Everything below concerned one small protein, PqqD (coenzyme PQQ synthesis protein D, from Aliiruegeria), and a nanobody posed against it. PqqD is known as the partner that holds the precursor peptide during synthesis of the cofactor PQQ.

Target, PqqD: MNATYATTDGVLESKLGDETVLLDMESGQYFGLDPVGSFVWHGLKDGKAPAEIIARLSEEFTDVPDSARADVVTFLRELAEKKLISPNA

Starting nanobody: QVQLVESGGGLVQAGGSLRLSCAASGSIFRIHTMGWYRQAPGKQRELVAAIFSDGSIKYADSVKGRFTLSRDNAKNTVYLQMNSLKPEDTAVYYCNVNAGFIYWGQGTQVTVSS

Here is the predicted structure of the unmutated complex.
Amino acid sequence: MNATYATTDGVLESKLGDETVLLDMESGQYFGLDPVGSFVWHGLKDGKAPAEIIARLSEEFTDVPDSARADVVTFLRELAEKKLISPNA
Amino acid sequence: QVQLVESGGGLVQAGGSLRLSCAASGSIFRIHTMGWYRQAPGKQRELVAAIFSDGSIKYADSVKGRFTLSRDNAKNTVYLQMNSLKPEDTAVYYCNVNAGFIYWGQGTQVTVSS
């Protein structure tokens, strides 16, 4: 899958160590991302397709499960459901 | 969406026991960590116990030997068995799940009277 995603305008981020806090300024909602979630989020902001982000998980983390592709797809769906990302045209 | 359902808090006399539970449900990016934090009035939220995906468990020094964290993987549920409770354990206890997103429960009050 080579599609890319745009992060939603008006989402501010702060780093807390390996974690990320996102603030959606329109809704006022906060979202915390753990280290793996932060890695995926920043890959999307850098314009990487999900396939590239998945391929790099084992470079950045130990004990990456065989289910990692499906897990990232699920996480992307949650990001989209929370209106934090959208697919690029 | 992930939902956390906490239960088991309440009022107990010093030396008593309580068992907290937290069940996670909904769409979950693979769970990396489940556990409990607590916050007493006027204090910062602190880790109590956490279980990691490899099964290892970390406890705060103040609860080692008195509290036991366990997990039922089939139900995505963690349990905190709290024995030999002290008034200092009085706090709101929050379930915490890390699974891409970080999820917090609503908190459950534990009050230990002397």

Every structure and every binding effect described here was computed, none measured. Residues are numbered sequentially along each chain, not by an antibody scheme.

The starting nanobody sat on PqqD with its first and third binding loops, CDR1 and CDR3. In CDR1, Phe29 lay against the target's Asp71 and Phe75, and Arg30 rested on Pro65. In CDR3, Asn98 touched Asp34, while the backbones of Ala99 and Gly100 hydrogen-bonded to that same residue. Phe101 met a broad surface made of Phe31, Leu33, Phe75, Glu78, Leu79, Lys82 and Leu84. Ile102 lay along Glu19, Gly32, Leu33 and Asp34 and paired backbone to backbone with Gly32, and Tyr103 hydrogen-bonded to Glu78. Each mutant was built on the running best, which at first was this design.

The first mutant combined p.Gly100Arg, at the residue whose backbone held Asp34, with p.Tyr103Lys, at the partner of Glu78. Judged against the running best, its predicted hold on the target was much looser, so the starting design stayed. The model gave no trustworthy placement for either new residue. One possible reason is that a charged side chain at 100 suited this surface poorly.

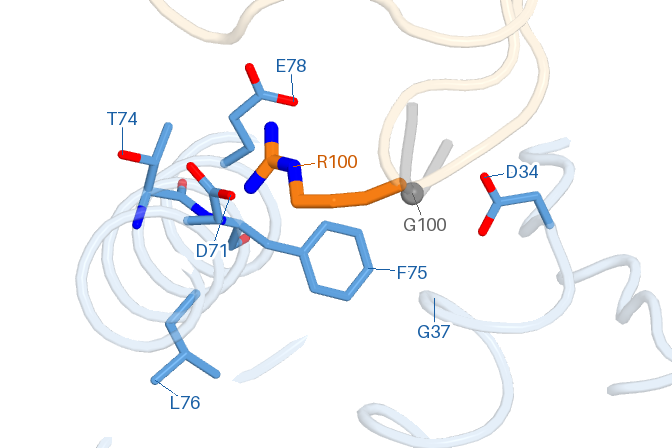
Binder mutation p.Gly100Arg laid onto the earlier design's pose, with the old residue in gray, the new one in orange and target residues including Asp34, Gly37, Asp71 and Phe75 in blue. The close-ups each come from a single predicted structure, whose polar contacts are dashed; only those that persist from model to model count as bonds in the text.

The next mutant paired p.Asn98Arg, replacing a side chain that touched Asp34, with p.Gly100Glu, at the neighboring backbone contact to Asp34. The predicted affinity conferred by the pair trailed that of the running best by a wide margin, and neither mutation was kept. No reliable contacts could be read for either residue. Glu100 may have been repelled by Asp34, since both are negatively charged.

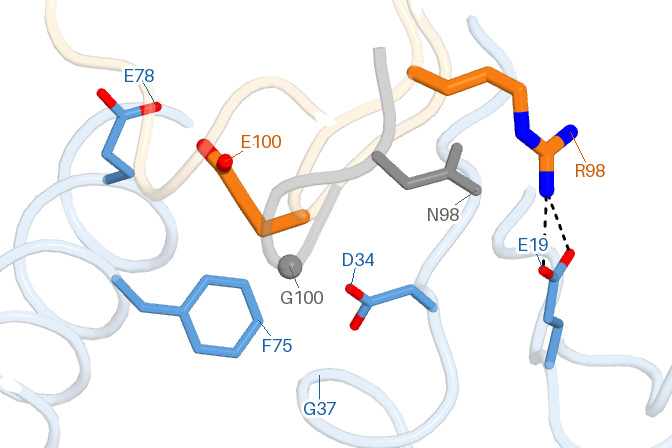
Binder mutations p.Gly100Glu and p.Asn98Arg, shown with target residues Glu19, Asp34, Gly37, Phe75 and Glu78.

Let's talk about p.Arg30Lys, p.Asn98Asp, p.Ala99Leu and p.Gly100Asn, made together. Arg30 had rested on Pro65, and the other three had all touched Asp34 through side chain or backbone. The combination was predicted to hurt binding badly, and the running best stood. The new residues could not be placed with confidence. Asp98 brought a second negative charge close to Asp34, a plausible part of the problem, but four simultaneous changes cannot be untangled.

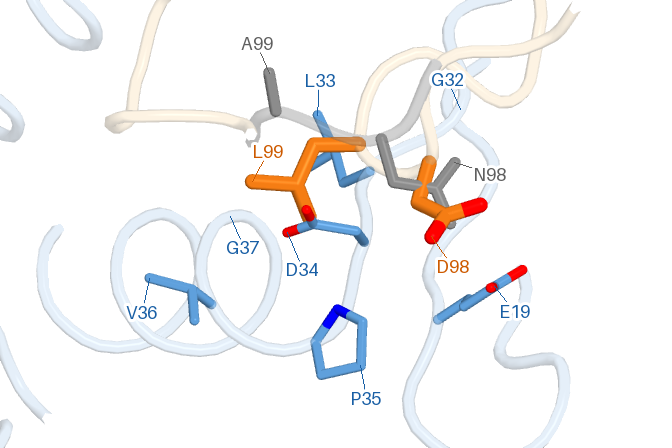
Binder mutations p.Ala99Leu and p.Asn98Asp laid onto the earlier design's pose, near target residues Glu19, Leu33, Asp34 and Val36.

Then came p.Arg30His, at the Pro65 contact, and p.Gly100Tyr, at the residue that had offered Asp34 only its backbone. For this variant, we'd expect binding to be far stronger than the running best's, and it became the new running best. His30 still rested on Pro65. Tyr100 kept the backbone hydrogen bonds to Asp34 and added a side chain lying over Val36, Gly37, Asp71, Val72 and Phe75. Nearby, the binder's His32 gained a hydrogen bond to Asp34 and Phe29 reached Thr74, while Phe101 lost Leu84. The large aromatic side chain probably helped by covering a patch that glycine had left bare, though the two mutations were not separated.

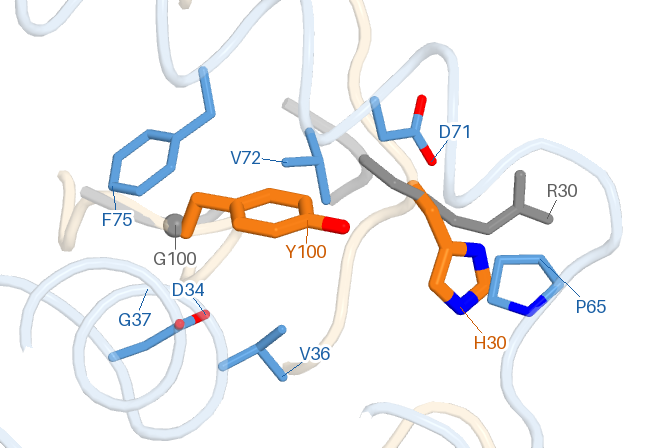
Binder mutations p.Gly100Tyr and p.Arg30His, with target residues Asp34, Val36, Pro65, Asp71 and Phe75.

On that new background, four mutations were joined: p.His30Ser at Pro65, p.Asn98Thr at Asp34, p.Tyr100Leu over the Val36 to Phe75 patch, and p.Phe101Trp on the broad surface around Leu33 and Leu79. Judged against the running best, this variant's predicted hold was much looser, and it was dropped. Yet many contacts survived. Leu100 lost only Asp71, Trp101 gained Leu84 and a hydrogen bond to Glu78, Ser30 hydrogen-bonded to Asp71, and Thr98 still touched Asp34. His32, itself unchanged, lost both Asp34 and Val36. The lost aromatic ring at 100 may have mattered, but the contacts do not account for so large a drop.

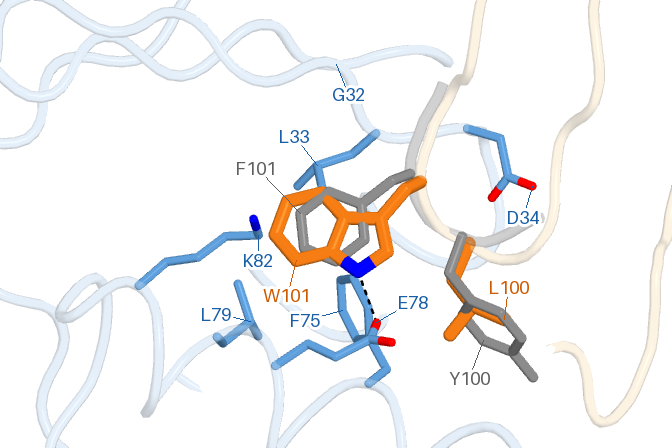
Binder mutations p.Tyr100Leu and p.Phe101Trp, among target residues Leu33, Asp34, Phe75, Glu78 and Leu79.

Another foursome was p.Phe29Ile, p.His32Asn, p.Tyr100His and p.Ile102Thr. In the running best, Phe29 lay on Asp71, Thr74, Phe75 and Glu78, His32 held Asp34 and touched Val36, Tyr100 covered its patch, and Ile102 ran along Gly32 and Leu33. The predicted affinity of this variant trailed the running best's by a wide margin, so none of the four was carried forward. None of the new residues was placed reliably. Threonine is more polar than isoleucine, which may have weakened the fit beside Leu33.

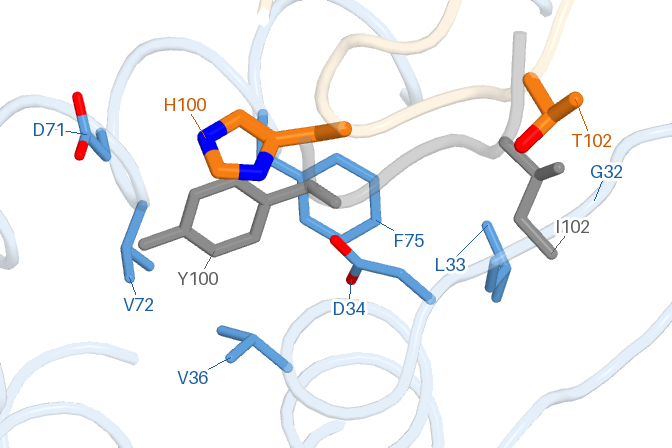
Binder mutations p.Tyr100His and p.Ile102Thr, with target residues Gly32, Leu33, Asp34, Val36 and Phe75.

Let's talk about p.Tyr100Pro and p.Phe101Met. The first changed the residue that joined backbone to backbone with Asp34 and covered Val36 and Phe75, and the second the one seated among Phe31, Leu33 and Leu79. Together they were predicted to hurt binding severely, and the running best held. No dependable pose emerged. Proline restricts the backbone, which may have disturbed the pairing with Asp34.

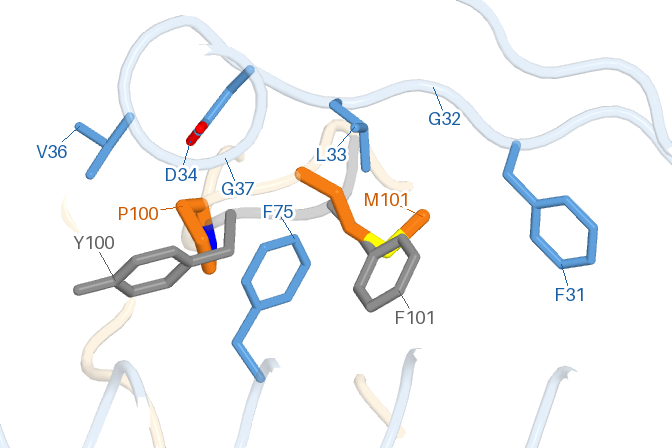
Binder mutations p.Tyr100Pro and p.Phe101Met laid onto the earlier design's pose, near target residues Phe31, Leu33, Asp34, Val36 and Phe75.

The same two positions were changed in p.Tyr100Ile with p.Phe101Leu, which replaced two aromatic residues with aliphatic ones. For this variant, we'd expect binding to be far weaker than the running best's, and it was set aside. Neither side chain could be placed with confidence. Both replacements were still greasy, so the loss of the flat aromatic rings is a reasonable suspect.

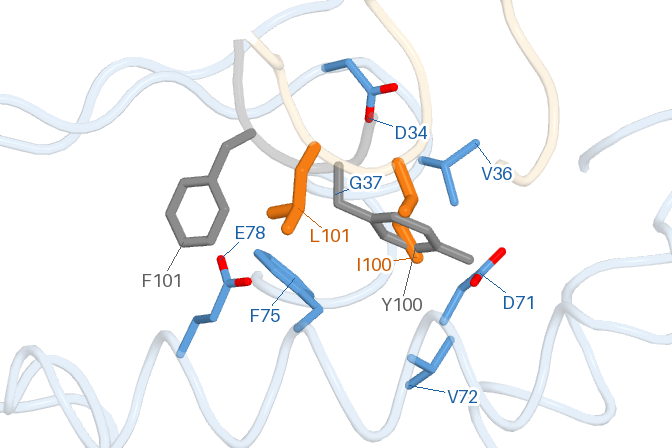
Binder mutations p.Tyr100Ile and p.Phe101Leu, with target residues Val36, Asp71, Val72, Phe75 and Glu78.

The next mutant carried p.Ile28Phe, p.Phe29Ser, p.His32Tyr and p.Asn98Arg. Ile28 had made no steady contact, Phe29 lay on Asp71, Thr74, Phe75 and Glu78, His32 held Asp34 and touched Val36, and Asn98 touched Asp34. Judged against the running best, this variant's predicted hold was firmer, and it took over as the running best. Phe28 only grazed Thr74, and Ser29 kept Asp71 alone. Tyr32 lay against Asp34 and Val36, and Arg98 formed a salt bridge with Glu19. His30 gained a backbone hydrogen bond to Asp71, Phe101 regained Leu84, and Tyr103 now also lay against Glu78. The new pairing of opposite charges at Glu19 is a likely contributor, but no variant isolated it.

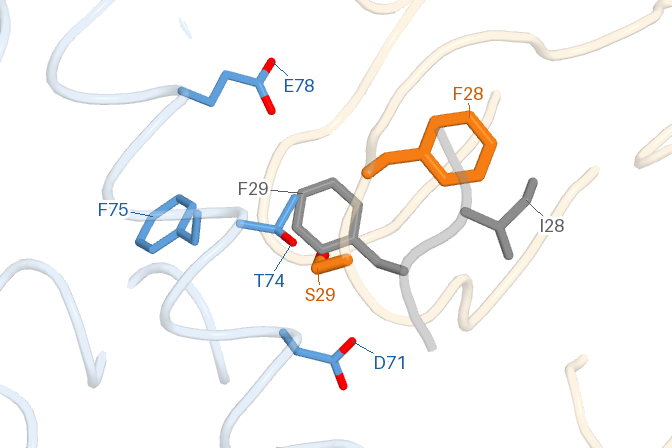
Binder mutations p.Phe29Ser and p.Ile28Phe, beside target residues Asp71, Thr74, Phe75 and Glu78.

Two mutations then restored residues of the starting design: p.His30Arg, at the contact with Pro65 and Asp71, and p.Tyr100Gly, beneath the aromatic cover over Val36 and Phe75. The affinity predicted for the pair trailed that of the running best by a wide margin, and both were rejected. Here the pose was readable. Gly100 kept its backbone bonds to Asp34 but lost every side-chain contact, and Arg30 kept Pro65 but not the bond to Asp71. Tyr32 also lost Val36, and Tyr103 its packing against Glu78. The missing bulk at 100 probably explains much of the loss.

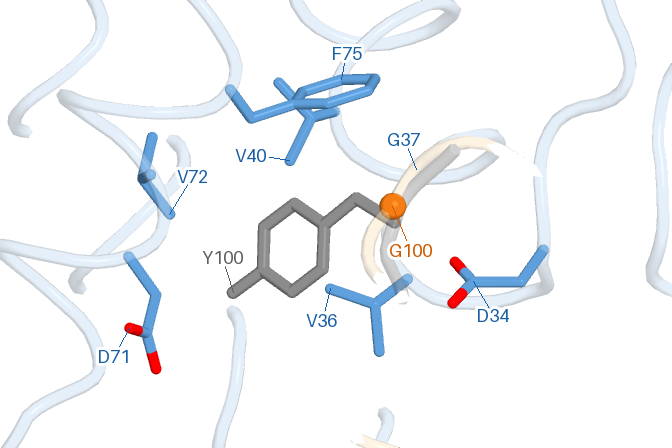
Binder mutation p.Tyr100Gly, with target residues Asp34, Val36, Gly37, Asp71 and Phe75.

Let's talk about p.Ser27Arg, p.Ser29His, p.Tyr32Phe and p.Phe101Met. Ser27 had lightly met Thr74 and Glu78, Ser29 touched Asp71, Tyr32 lay on Asp34 and Val36, and Phe101 filled its wide surface. This set was predicted to hurt binding plainly, so the running best remained. His29 did gain Ala70 and a hydrogen bond to Thr74, but Arg27 made no steady contact and Phe32 kept only a faint touch on Asp71. Met101 lost Phe31 and Leu84, and Tyr103 lost its packing on Glu78. Poorer aromatic coverage around 101 may have contributed.

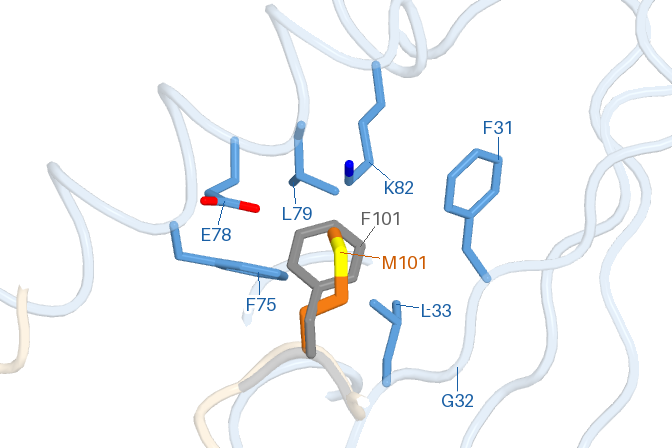
Binder mutation p.Phe101Met, among target residues Phe31, Leu33, Phe75, Leu79 and Lys82.

Four more mutations arrived together: p.Tyr32Asn at Asp34 and Val36, p.Tyr100Val over the Val36 to Phe75 patch, p.Phe101His among Phe31, Leu33 and Leu79, and p.Ile102Arg beside Gly32 and Leu33. For this variant, we'd expect binding to be far weaker than the running best's, and it was discarded. The new residues had no reliable placement. A charged arginine replacing isoleucine beside Leu33 may have been one cost among several.

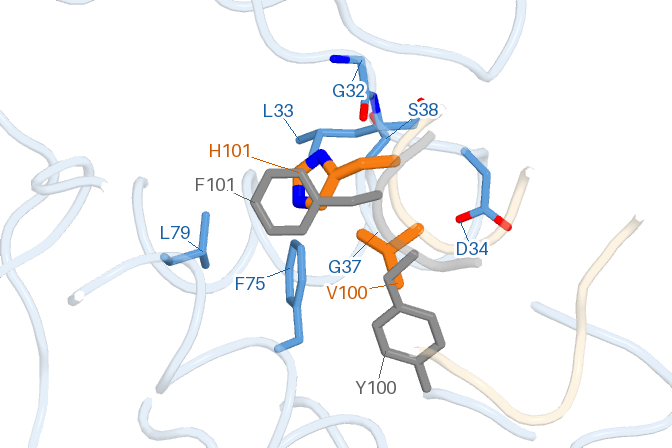
Binder mutations p.Tyr100Val and p.Phe101His laid onto the earlier design's pose, near target residues Leu33, Asp34, Gly37, Phe75 and Leu79.

The next pair was p.His30Arg, at Pro65 and Asp71, with p.Tyr100Ser, at the aromatic patch contact. Judged against the running best, the variant's predicted hold was much looser, and the running best stayed. Neither residue settled into a believable pose. Serine is small and polar, so it probably could not replace tyrosine's cover over Val36 and Phe75.

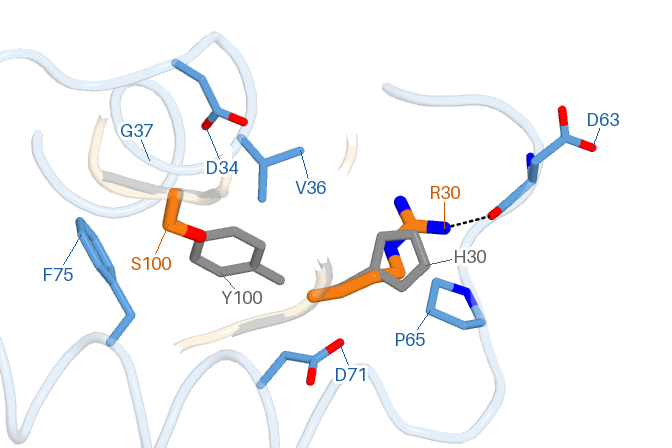
Binder mutations p.Tyr100Ser and p.His30Arg, with target residues Asp34, Val36, Pro65, Asp71 and Phe75.

A further pair joined p.Tyr100Asp, at the residue lying near Asp34 and Asp71, to p.Tyr103Phe, which removed the hydroxyl from the side chain bonded to Glu78. The predicted affinity trailed the running best's by a wide margin, and neither mutation was retained. The contacts could not be read with confidence. Aspartate at 100 probably met repulsion from Asp34 and Asp71.

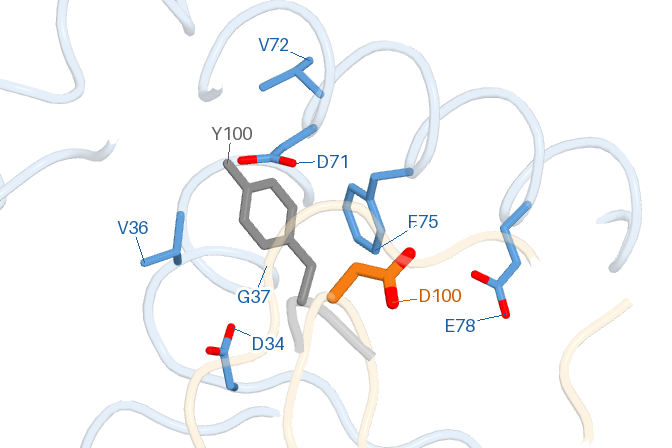
Binder mutation p.Tyr100Asp laid onto the earlier design's pose, with target residues Asp34, Val36, Asp71, Phe75 and Glu78.

Let's talk about p.Tyr100His and p.Phe101Tyr, at the patch by Val36 and the surface around Leu33 and Leu79. They were predicted to hurt binding severely, and the running best was left unchanged. Again, no trustworthy pose was found. Histidine is smaller and more polar than tyrosine, which may have made it a poorer cover for the patch.

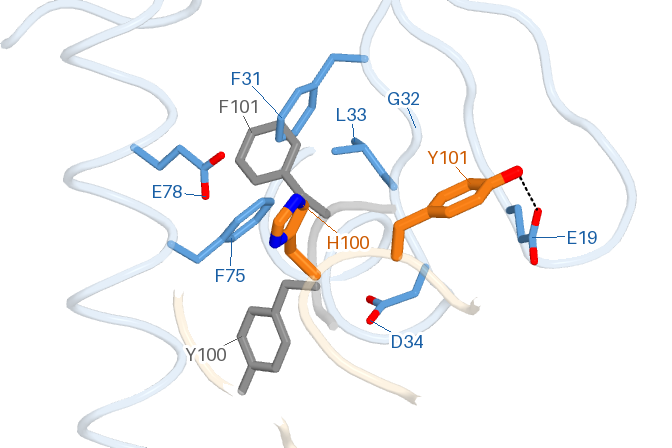
Binder mutations p.Phe101Tyr and p.Tyr100His, among target residues Phe31, Leu33, Asp34, Phe75 and Glu78.

The mutant after that held p.Ser27Ile, p.Tyr100Arg, p.Ile102Leu and p.Tyr103Phe. Ser27 had lightly met Thr74 and Glu78, Tyr100 covered its patch, Ile102 paired with Gly32 and lay on Leu33, and Tyr103 held Glu78. For this variant, we'd expect binding to be far weaker than the running best's, and it was not adopted. None of the four was placed reliably. Exchanging an aromatic ring for a charged chain beside Val36 and Phe75 is the likeliest weakness.

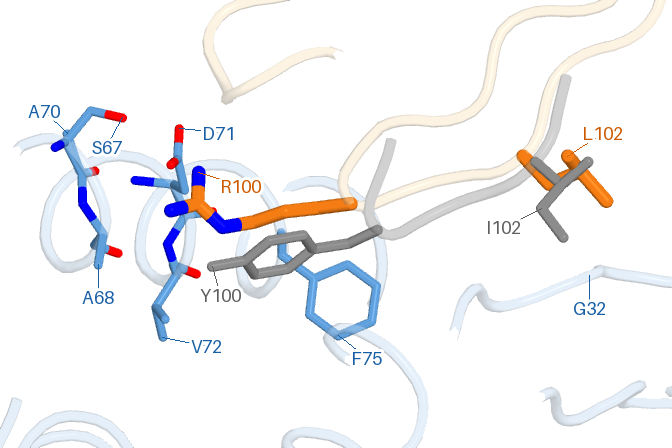
Binder mutations p.Tyr100Arg and p.Ile102Leu laid onto the earlier design's pose, near target residues Gly32, Ala68, Asp71, Val72 and Phe75.

That was the last mutant. The overall best was therefore the variant that had introduced Phe28, Ser29, Tyr32 and Arg98 on top of His30 and Tyr100, and it was predicted to bind far more strongly than the starting design.

Final design: QVQLVESGGGLVQAGGSLRLSCAASGSFSHIYTMGWYRQAPGKQRELVAAIFSDGSIKYADSVKGRFTLSRDNAKNTVYLQMNSLKPEDTAVYYCNVRAYFIYWGQGTQVTVSS

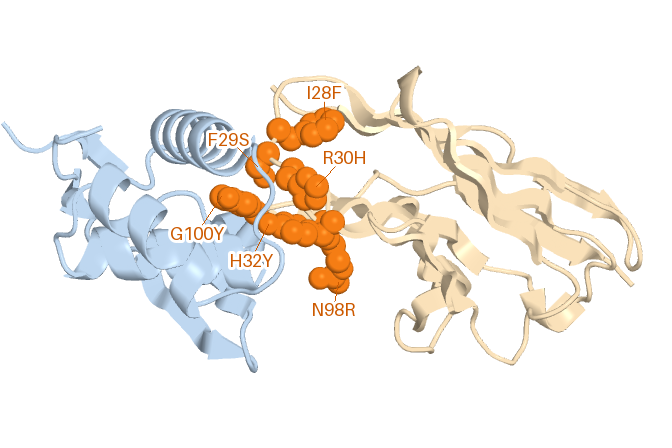
The whole final complex, with the target in pale blue, the binder in pale orange and the side chains that differ from the start as orange spheres.

What did this target want from a binder? The clearest signal was at position 100, where the predictions favored tyrosine: a broad aromatic side chain over Val36, Gly37, Val72 and Phe75, on a backbone still bonded to Asp34. Charged, small, aliphatic, proline and histidine replacements all came out far worse, though always alongside other mutations. At 101 they favored keeping phenylalanine among Phe31, Leu33, Phe75 and Leu79, since no set that altered it did better. Isoleucine at 102, beside Leu33, and tyrosine at 103, bonded to Glu78, were likewise best left alone, with the same caution about combined changes. At 98, arginine appeared in one losing pair and in the final design, where it faced Glu19, so its value seemed to depend on its surroundings. In CDR1, the predictions favored histidine at 30, near Pro65 and Asp71, and tyrosine at 32, against Asp34 and Val36, but neither was tested alone. Above all, they advised against putting negative charge next to Asp34 and against giving up the aromatic cover at 100.